# Fitting a minibinder to a DUF1893 domain

This site poses a problem of mixed chemistry. Its valine, leucine, isoleucine and proline side chains lie among lysines, an arginine and acidic residues, with stretches of exposed backbone nearby. A binder has to cover the nonpolar surface without stranding the polar groups beside it.

The target is a DUF1893 domain-containing protein from Bacillota: MESLMKILKEEHLSCIVSQNNHIYKEKADGIRPILTLLDKGVLKDAQIADKVIGKAAAMMLVFGGIKEVHAGVISEPALHFLQAHHILVHYELLVPNIINRKKDGICPMETCVLHIDDMELAYHKLVHLLAQMTK

The starting minibinder is: MKEYKVKISQEKFEELFKKTGKILAKYMLDEDEEEAEKFGKEVLKKMKIEDGKKLKVDGVSDEGLYLIEQFLSYLEQVEGYPVSQ

Modelled complex:
Amino acid sequence: MESLMKILKEEHLSCIVSQNNHIYKEKADGIRPILTLLDKGVLKDAQIADKVIGKAAAMMLVFGGIKEVHAGVISEPALHFLQAHHILVHYELLVPNIINRKKDGICPMETCVLHIDDMELAYHKLVHLLAQMTK
Amino acid sequence: MKEYKVKISQEKFEELFKKTGKILAKYMLDEDEEEAEKFGKEVLKKMKIEDGKKLKVDGVSDEGLYLIEQFLSYLEQVEGYPVSQ
């Protein structure tokens, strides 16, 4: 399991998933790689390592049936959501929230799901919001 | 130059930042272990606690400021040191 985090760091991935001994690697930042993996059904009963996990990602991981999560940095809302759904979570640093890295903005994906507990609703809102942004 | 009001000793501030700053750089800035430690040390050199009640930050890159802001959120909410500007 720690080998997934080592691969993630060595190959500069945003996340890496192991499902039934198959490995899926993603380099793009943000929620899009998580949504792609979710749509492919590769999160079910899987283990994931990811650099930074916010609530939006956590909700989509649970929605996809994730079994185990390894995070570099995780937010309190993300950790709470994963634990409430009985997901095994390992993390290196817990932060109260994830400050938006990019260009002055509050992360719209986190804002979008801040007050949502319904994972299917969150999925549709995130997909819609992502479709509204430039490709 | 940025200033923040926070009641903390220089020694305690450095202790907390040395641990969390490296982790933040490693994952949020995608730095390898060695570069994350180096960057954290560089950022720390640009921060000074005055009179145990004020943090001054000067000469730090945009990436460094991002890391500092994430750390200050952690310092206030997790370690319990109120922070204001």
């Amino acid at each position: 399991m720690e080998s997934l985090m080592k691969i993630l760091k060595e190959e500069h991935l945003s996340c890496i998933v192991s499902q039934n001994n198959h490995i899926y690697k993603e380099k793009a930042d943000g929620i899009r790689p998580i949504l792609t993996l979710l749509d492919k059904g590769v999160l079910k009963d899987a283990q994931i390592a990811d650099k930074v996990i916010g609530k939006a990602a956590a909700m989509m991981l649970v929605f996809g049936g994730i079994k185990e999560v390894h995070a570099g940095v995780i937010s309190e809302p993300a950790l709470h959501f994963l634990q409430a759904h009985h997901i095994l979570v390992h993390y290196e640093l817990l932060v109260p929230n994830i400050i938006n890295r990019k260009k002055d903005g509050i992360c719209p994906m986190e804002t979008c799901v801040l007050h949502i507990d319904d994972m299917e609703l969150a999925y549709h809102k995130l997909v819609h919001l992502l479709a509204q942004m430039t490709k | 130059m940025k200033e923040y009001k926070v009641k903390i000793s220089q020694e305690k501030f450095e202790e907390l930042f040395k641990k969390t700053g490296k982790i933040l750089a490693k994952y949020m800035l995608d730095e390898d272990e060695e570069e994350a430690e180096k960057f954290g040390k560089e950022v720390l050199k640009k921060m000074k606690i005055e009179d145990g009640k004020k943090l001054k930050v000067d000469g730090v890159s945009d990436e460094g400021l991002y890391l500092i802001e994430q750390f200050l959120s952690y310092l206030e909410q997790v370690e319990g040191y109120p922070v204001s500007q």

Nothing here is measured in a lab: the structures are predicted, and each effect is called from the modelled interface. Every mutant carries one replacement in the incumbent, the best design so far.

## Along the binder's first helix

The replacement p.Tyr27Thr is likely to be severely detrimental to binding, relative to the incumbent. Binder Tyr27 lies against target Met5, Lys9, Lys51, Gly72, Val73 and Glu92, and hydrogen-bonds to that glutamate. With threonine, the model cannot place the binder with any confidence. I infer that a short, branched side chain cannot span this surface as the ring does.

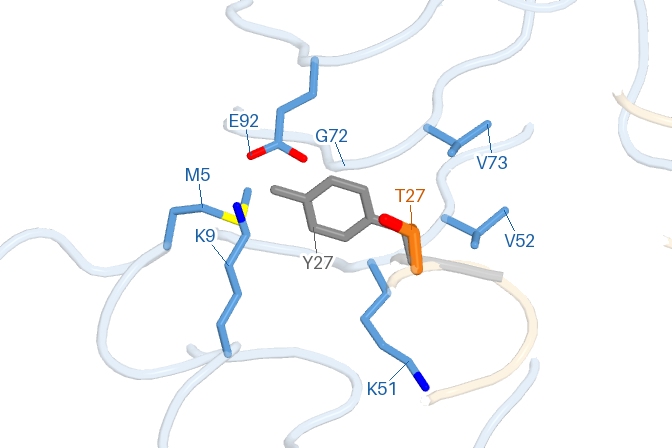
The p.Tyr27Thr site near target Lys9, Lys51, Val73 and Glu92, with the old side chain gray, the new one orange and target residues blue. These views use one predicted model apiece and draw its polar contacts as dashes; the text counts only contacts that most of the models share.

Carrying p.Ile23Phe, the modelled complex appears far less stable than the incumbent. Either side chain meets target Glu92 and Leu93, but contacts fail elsewhere: binder Met28 loses its backbone hydrogen bond to target Arg101, and binder Tyr66 and Tyr74 leave target Asn100 and Leu93, respectively. The larger ring probably disturbs the seating of both helices.

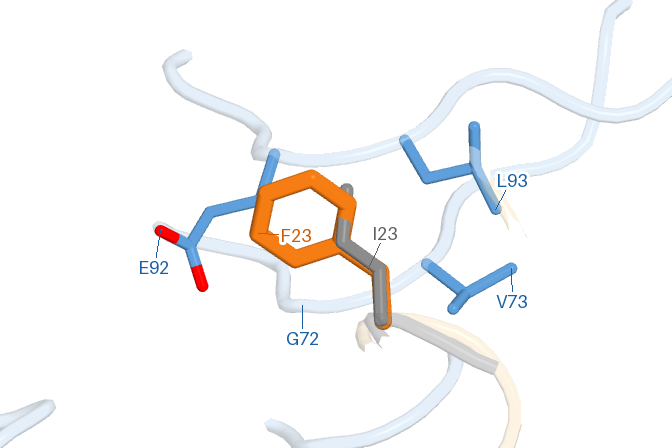
The p.Ile23Phe site with target Gly72, Val73, Glu92 and Leu93.

The replacement p.Leu29Phe is predicted to be unfavorable for binding. Both residues merely graze target Arg101. Binder Lys26, however, loses its packing and backbone hydrogen bond with target Lys9 while the two positive charges sit close, and binder Asp30 loses its salt bridge to that lysine. The ring may shift the end of the helix.

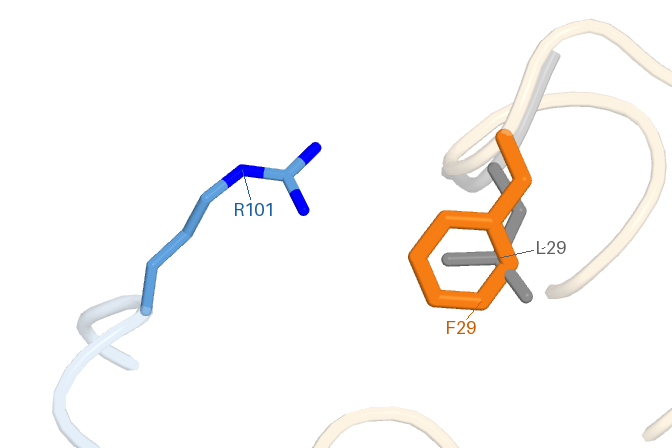
The p.Leu29Phe site with target Arg101.

## Around the target's basic residues and Leu93

Placed in the incumbent, p.Tyr66Val shifts predicted binding unfavorably. From helix 3, binder Tyr66 rests on target Ile99, Asn100 and Arg101 and hydrogen-bonds to the Ile99 backbone. Valine retains only the arginine contact, presumably because it lacks both the reach and the hydroxyl that suit this loop.

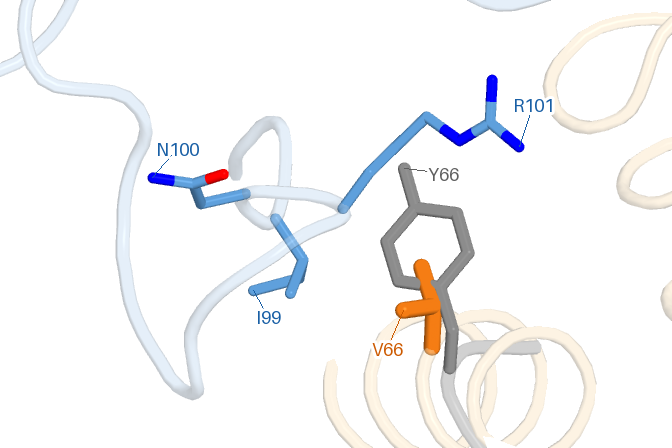
The p.Tyr66Val site with target Ile99, Asn100 and Arg101.

Judged against the incumbent, the p.Asp30Val mutant's computed hold is neither firmer nor looser. Binder Asp30, in a loop, makes a salt bridge to target Lys9 and a hydrogen bond to target His12, whereas valine finds no lasting partner. Binder Lys26 and Glu31 also lose their backbone bonds to Lys9, though Glu31 settles against His12. These polar links seem expendable, so their loss alone may not explain the position 29 result. Aspartate stays.

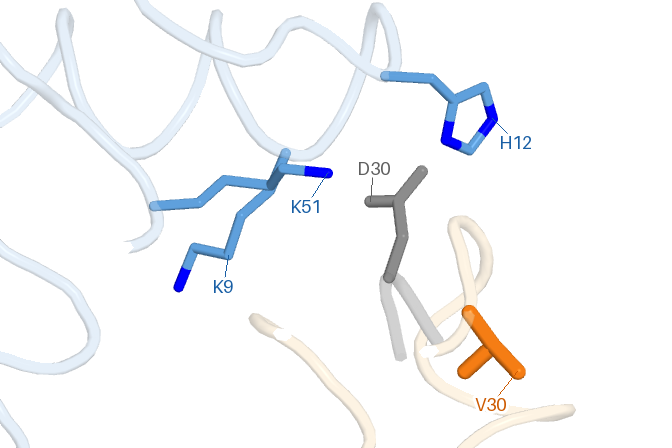
The p.Asp30Val site with target Lys9, His12 and Lys51.

Relative to the incumbent, p.Leu24Phe is likely to be highly detrimental to binding. Binder Leu24 sits on target Leu93, and phenylalanine keeps that contact while reaching target Val95. The contacts alone do not explain the penalty, though the ring may be too bulky for the space.

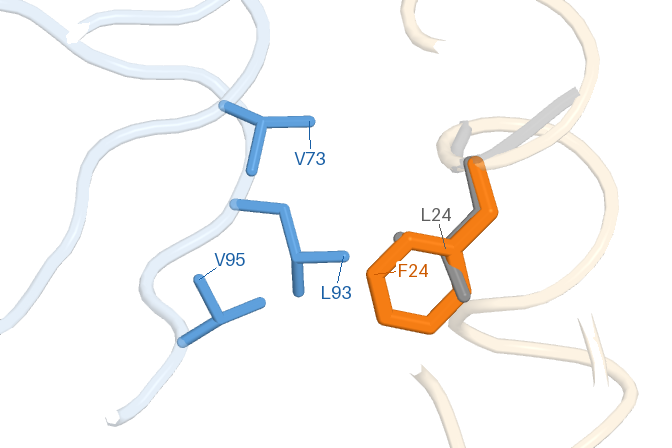
The p.Leu24Phe site with target Val73, Leu93 and Val95.

With p.Leu65Glu, the predicted complex appears more stable than the incumbent. Binder Leu65 has no consistent partner, but glutamate lies along target Lys103 and forms a salt bridge with it. Matching that charge apparently outweighs the loss of the bridge between binder Glu63 and target Arg101. This mutant becomes the incumbent.

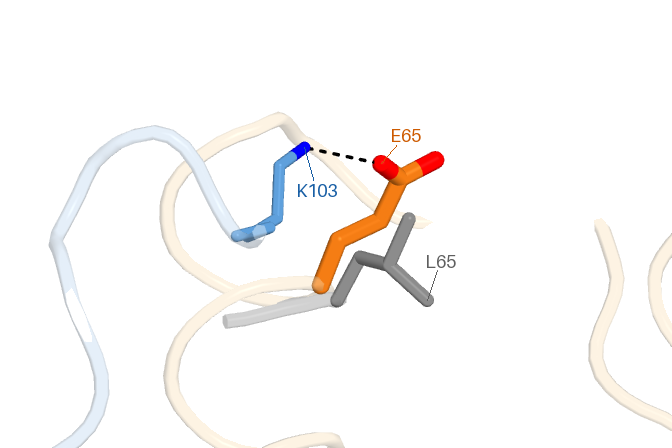
The p.Leu65Glu site with target Lys103.

## The face of helix 1

The replacement p.Tyr27Asn is computed to be unfavorable for binding. Asparagine preserves tyrosine's hydrogen bond to target Glu92 and its contacts with target Lys51, Gly72 and Val73, but gives up packing on Met5, Lys9 and Glu92. A new salt bridge from binder Asp30 to target Lys51 does not compensate. Together with the threonine mutant, this suggests that the ring's breadth matters beyond its hydrogen bond.

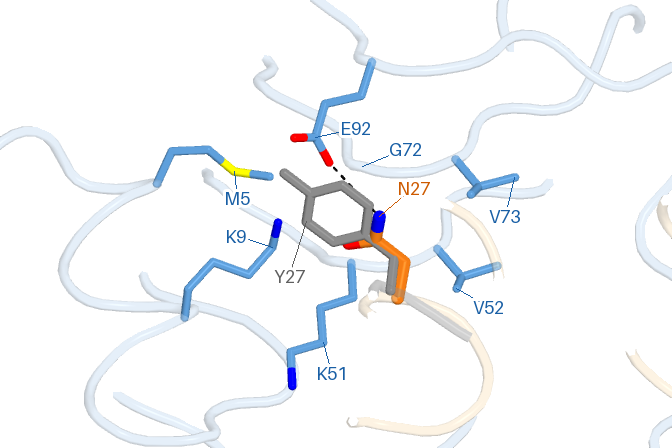
The p.Tyr27Asn site with target Met5, Lys9, Lys51, Val73 and Glu92.

Introduced into the incumbent, p.Met28Val shifts modelled binding sharply for the worse. Binder Met28 makes a backbone hydrogen bond to target Arg101, while valine loses it and only brushes target Val52, Val73 and Arg101. Since valine has the same backbone groups, the effect is probably indirect: a short, β-branched residue may fill the space poorly and sit awkwardly in the helix.

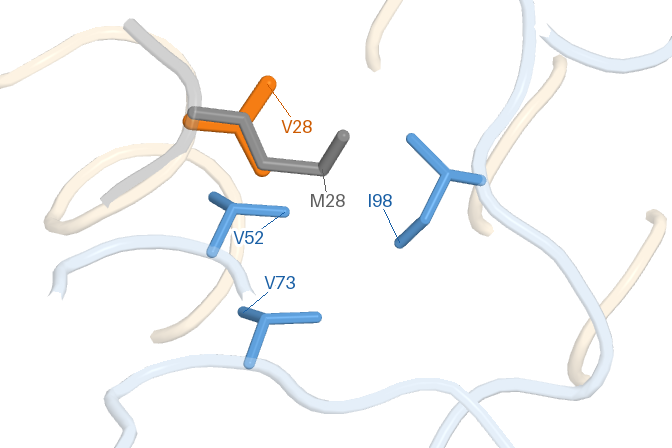
The p.Met28Val site with target Val52, Val73 and Ile98.

The p.Leu24Ser mutant's predicted hold is much looser than the incumbent's. Serine scarcely reaches target Leu93, where leucine fits snugly. Meanwhile binder Asp30 trades its bond to target His12 for a salt bridge to Lys51, approaching the like charge of target Asp29. With both a larger and a smaller residue faring badly, position 24 seems to need a nonpolar side chain of about leucine's size.

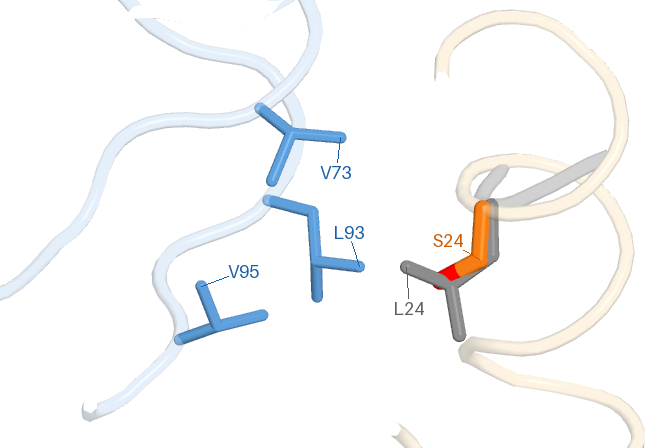
The p.Leu24Ser site with target Val73, Leu93 and Val95.

## Helix 3 and the target's Lys103

Relative to the incumbent, p.Asp62Thr is likely neutral for binding. Binder Asp62 makes only glancing contact with target Lys103, and threonine makes no steady contact at all. With binder Glu65 already paired to that lysine, another acid may add little. Aspartate is retained.

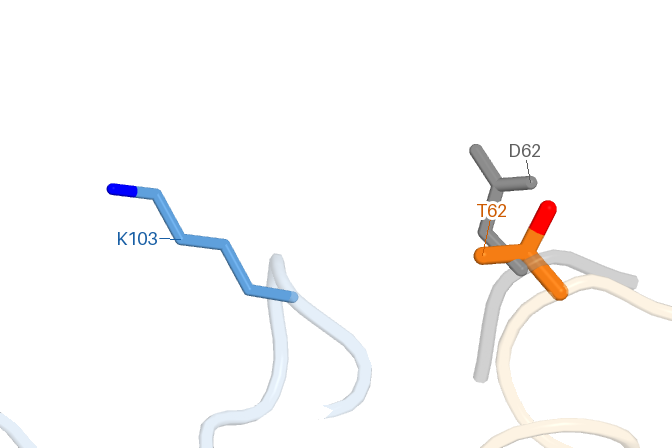
The p.Asp62Thr site with target Lys103.

Carrying p.Glu69Ile, the computed complex appears more stable than the incumbent. Both side chains lean on target Lys103, but the glutamate makes no salt bridge, and isoleucine plausibly suits the lysine's hydrocarbon stem better. Binder Val78 also gains contact with target Val95, while binder Asp30 loses its bond to target His12. Ile69 joins Glu65 in the new incumbent.

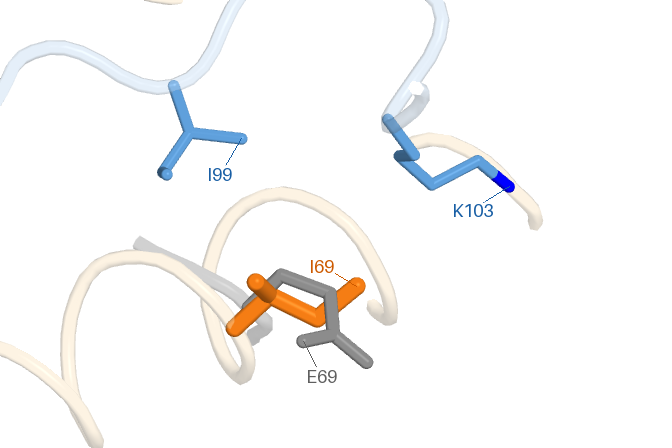
The p.Glu69Ile site with target Ile99 and Lys103.

## Opposite the target's Leu93

The replacement p.Thr20Phe is predicted to be strongly unfavorable for binding. Binder Thr20 touches target Leu93, and phenylalanine extends to target Val95 as well. Yet binder Tyr74 and Val78 lose their respective contacts with those same residues, as though the ring wedges helix 3 away.

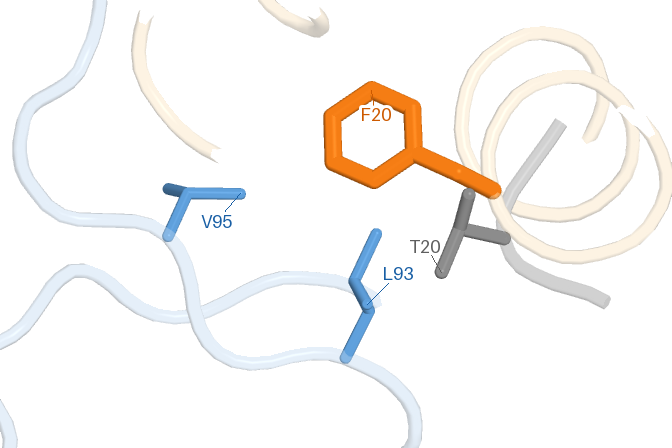
The p.Thr20Phe site with target Leu93 and Val95.

Placed in the incumbent, p.Thr20Ala shifts predicted binding favorably. Alanine still meets target Leu93, and binder Asp30 now rests against target Lys51, albeit near target Asp29. Given the phenylalanine result, I suspect that space is tight and a small, helix-friendly methyl group seats better than threonine's branched, polar side chain. Ala20 is carried forward.

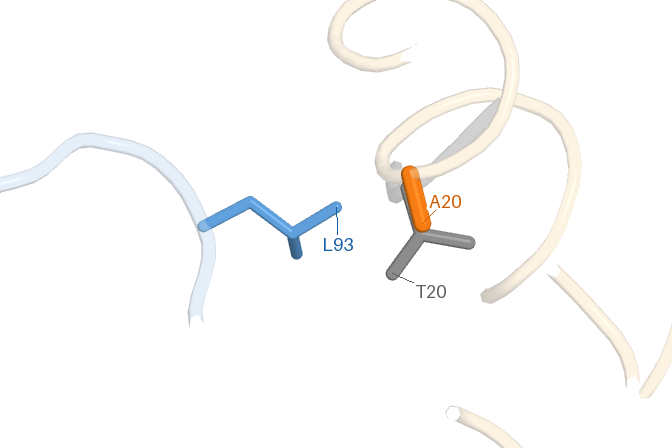
The p.Thr20Ala site with target Leu93.

## Helix 3 and the binder's strands

Against the incumbent, the p.Glu76Lys mutant's modelled hold is neither tighter nor looser. Neither residue at this helix 3 position engages the target steadily, which probably explains why reversing the charge matters so little. Glutamate remains.

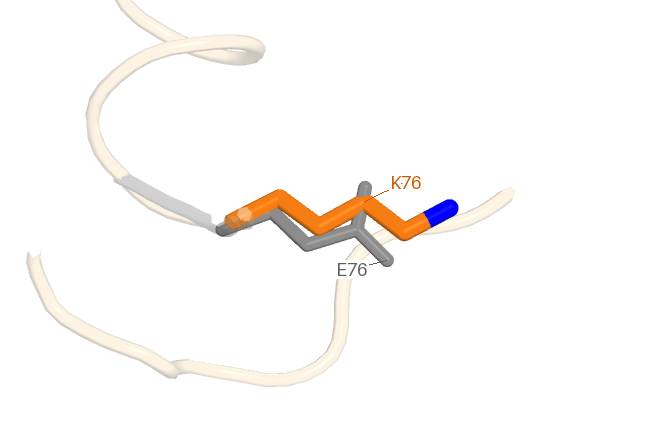
The p.Glu76Lys site, with no target residue near enough to draw.

The replacement p.Ile49Val is likely neutral for binding, relative to the incumbent. Neither side chain has a regular target partner from the binder's second strand. Binder Asp30 loses its packing on target Lys51 and its proximity to target Asp29, with no evident net effect. Isoleucine is kept.

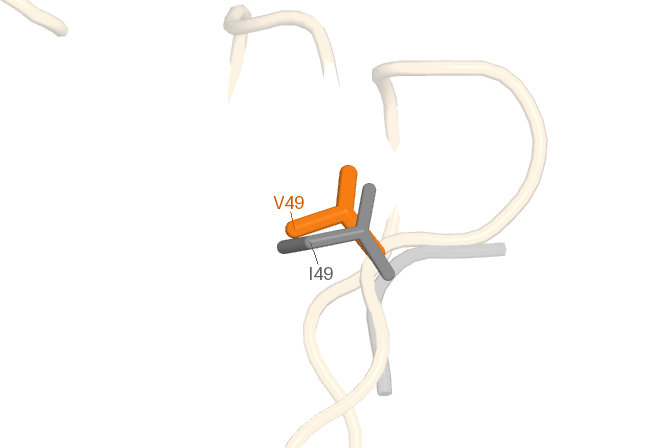
The p.Ile49Val site, with no target residue in range.

With p.Lys2Ile, the predicted complex appears as stable as the incumbent. This position in the binder's first strand makes no sustained target contact with either residue, so the lost charge presumably goes unnoticed. Lysine stays.

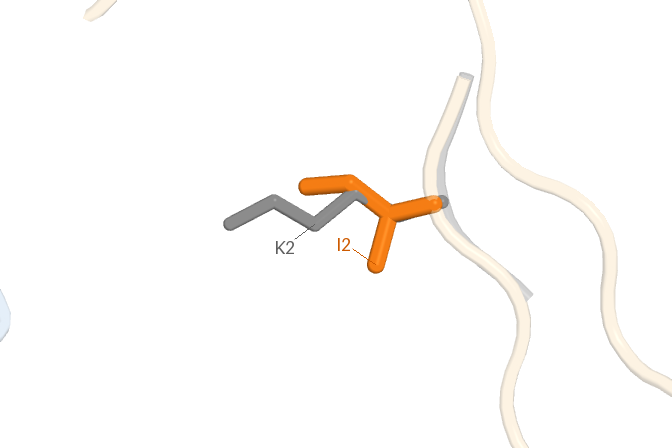
The p.Lys2Ile site, with no target residue close enough to show.

The replacement p.Gln77Ala is computed to be neutral for binding. Alanine touches target Pro96 as glutamine does, suggesting that the amide contributes little, and binder Val78 parts from target Val95 without an apparent cost. The incumbent is unchanged.

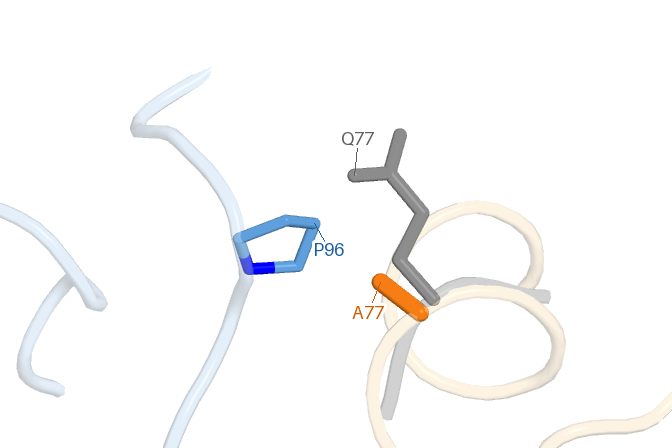
The p.Gln77Ala site with target Pro96.

## What the target asks of a binder

The best design combines p.Thr20Ala, p.Leu65Glu and p.Glu69Ile. Its interface is modelled with confidence, and it is predicted to bind far better than the starting design.

Its sequence is: MKEYKVKISQEKFEELFKKAGKILAKYMLDEDEEEAEKFGKEVLKKMKIEDGKKLKVDGVSDEGEYLIIQFLSYLEQVEGYPVSQ

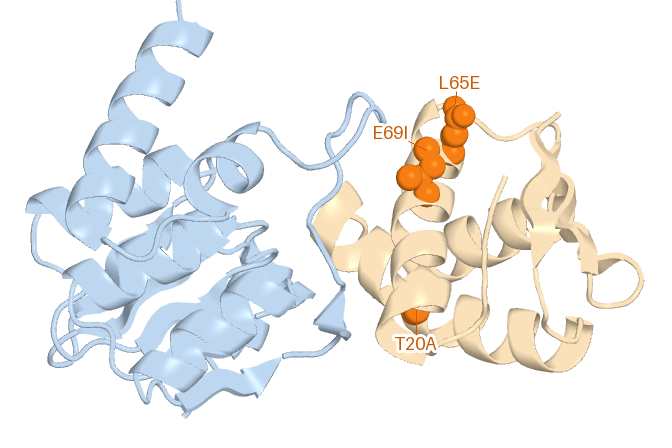
The final complex, with the target pale blue, the binder pale orange and the side chains that differ from the start as orange spheres.

On helix 1, the predictions favor a closely fitted face against target Leu93, Val73 and Val52: a small residue at binder position 20, medium aliphatic residues at 23 and 24, and a long, flexible methionine at 28. They favor tyrosine at 27, covering a broad patch while hydrogen-bonding to target Glu92.

On helix 3, they favor tyrosine at binder position 66 against the target's Ile99 to Arg101 loop, where binder Gln70 also bonds to the backbone, although it is never varied. Target Lys103 seems best served by an acid at binder position 65 for its charge and a nonpolar residue at 69 for its stem.

The predictions argue against phenylalanine at binder positions 20, 23, 24 and 29, even where it touches more of the target, and against shrinking residues 24, 27, 28 or 66. The replacements tried at binder positions 2, 30, 49, 62, 76 and 77 make little computed difference.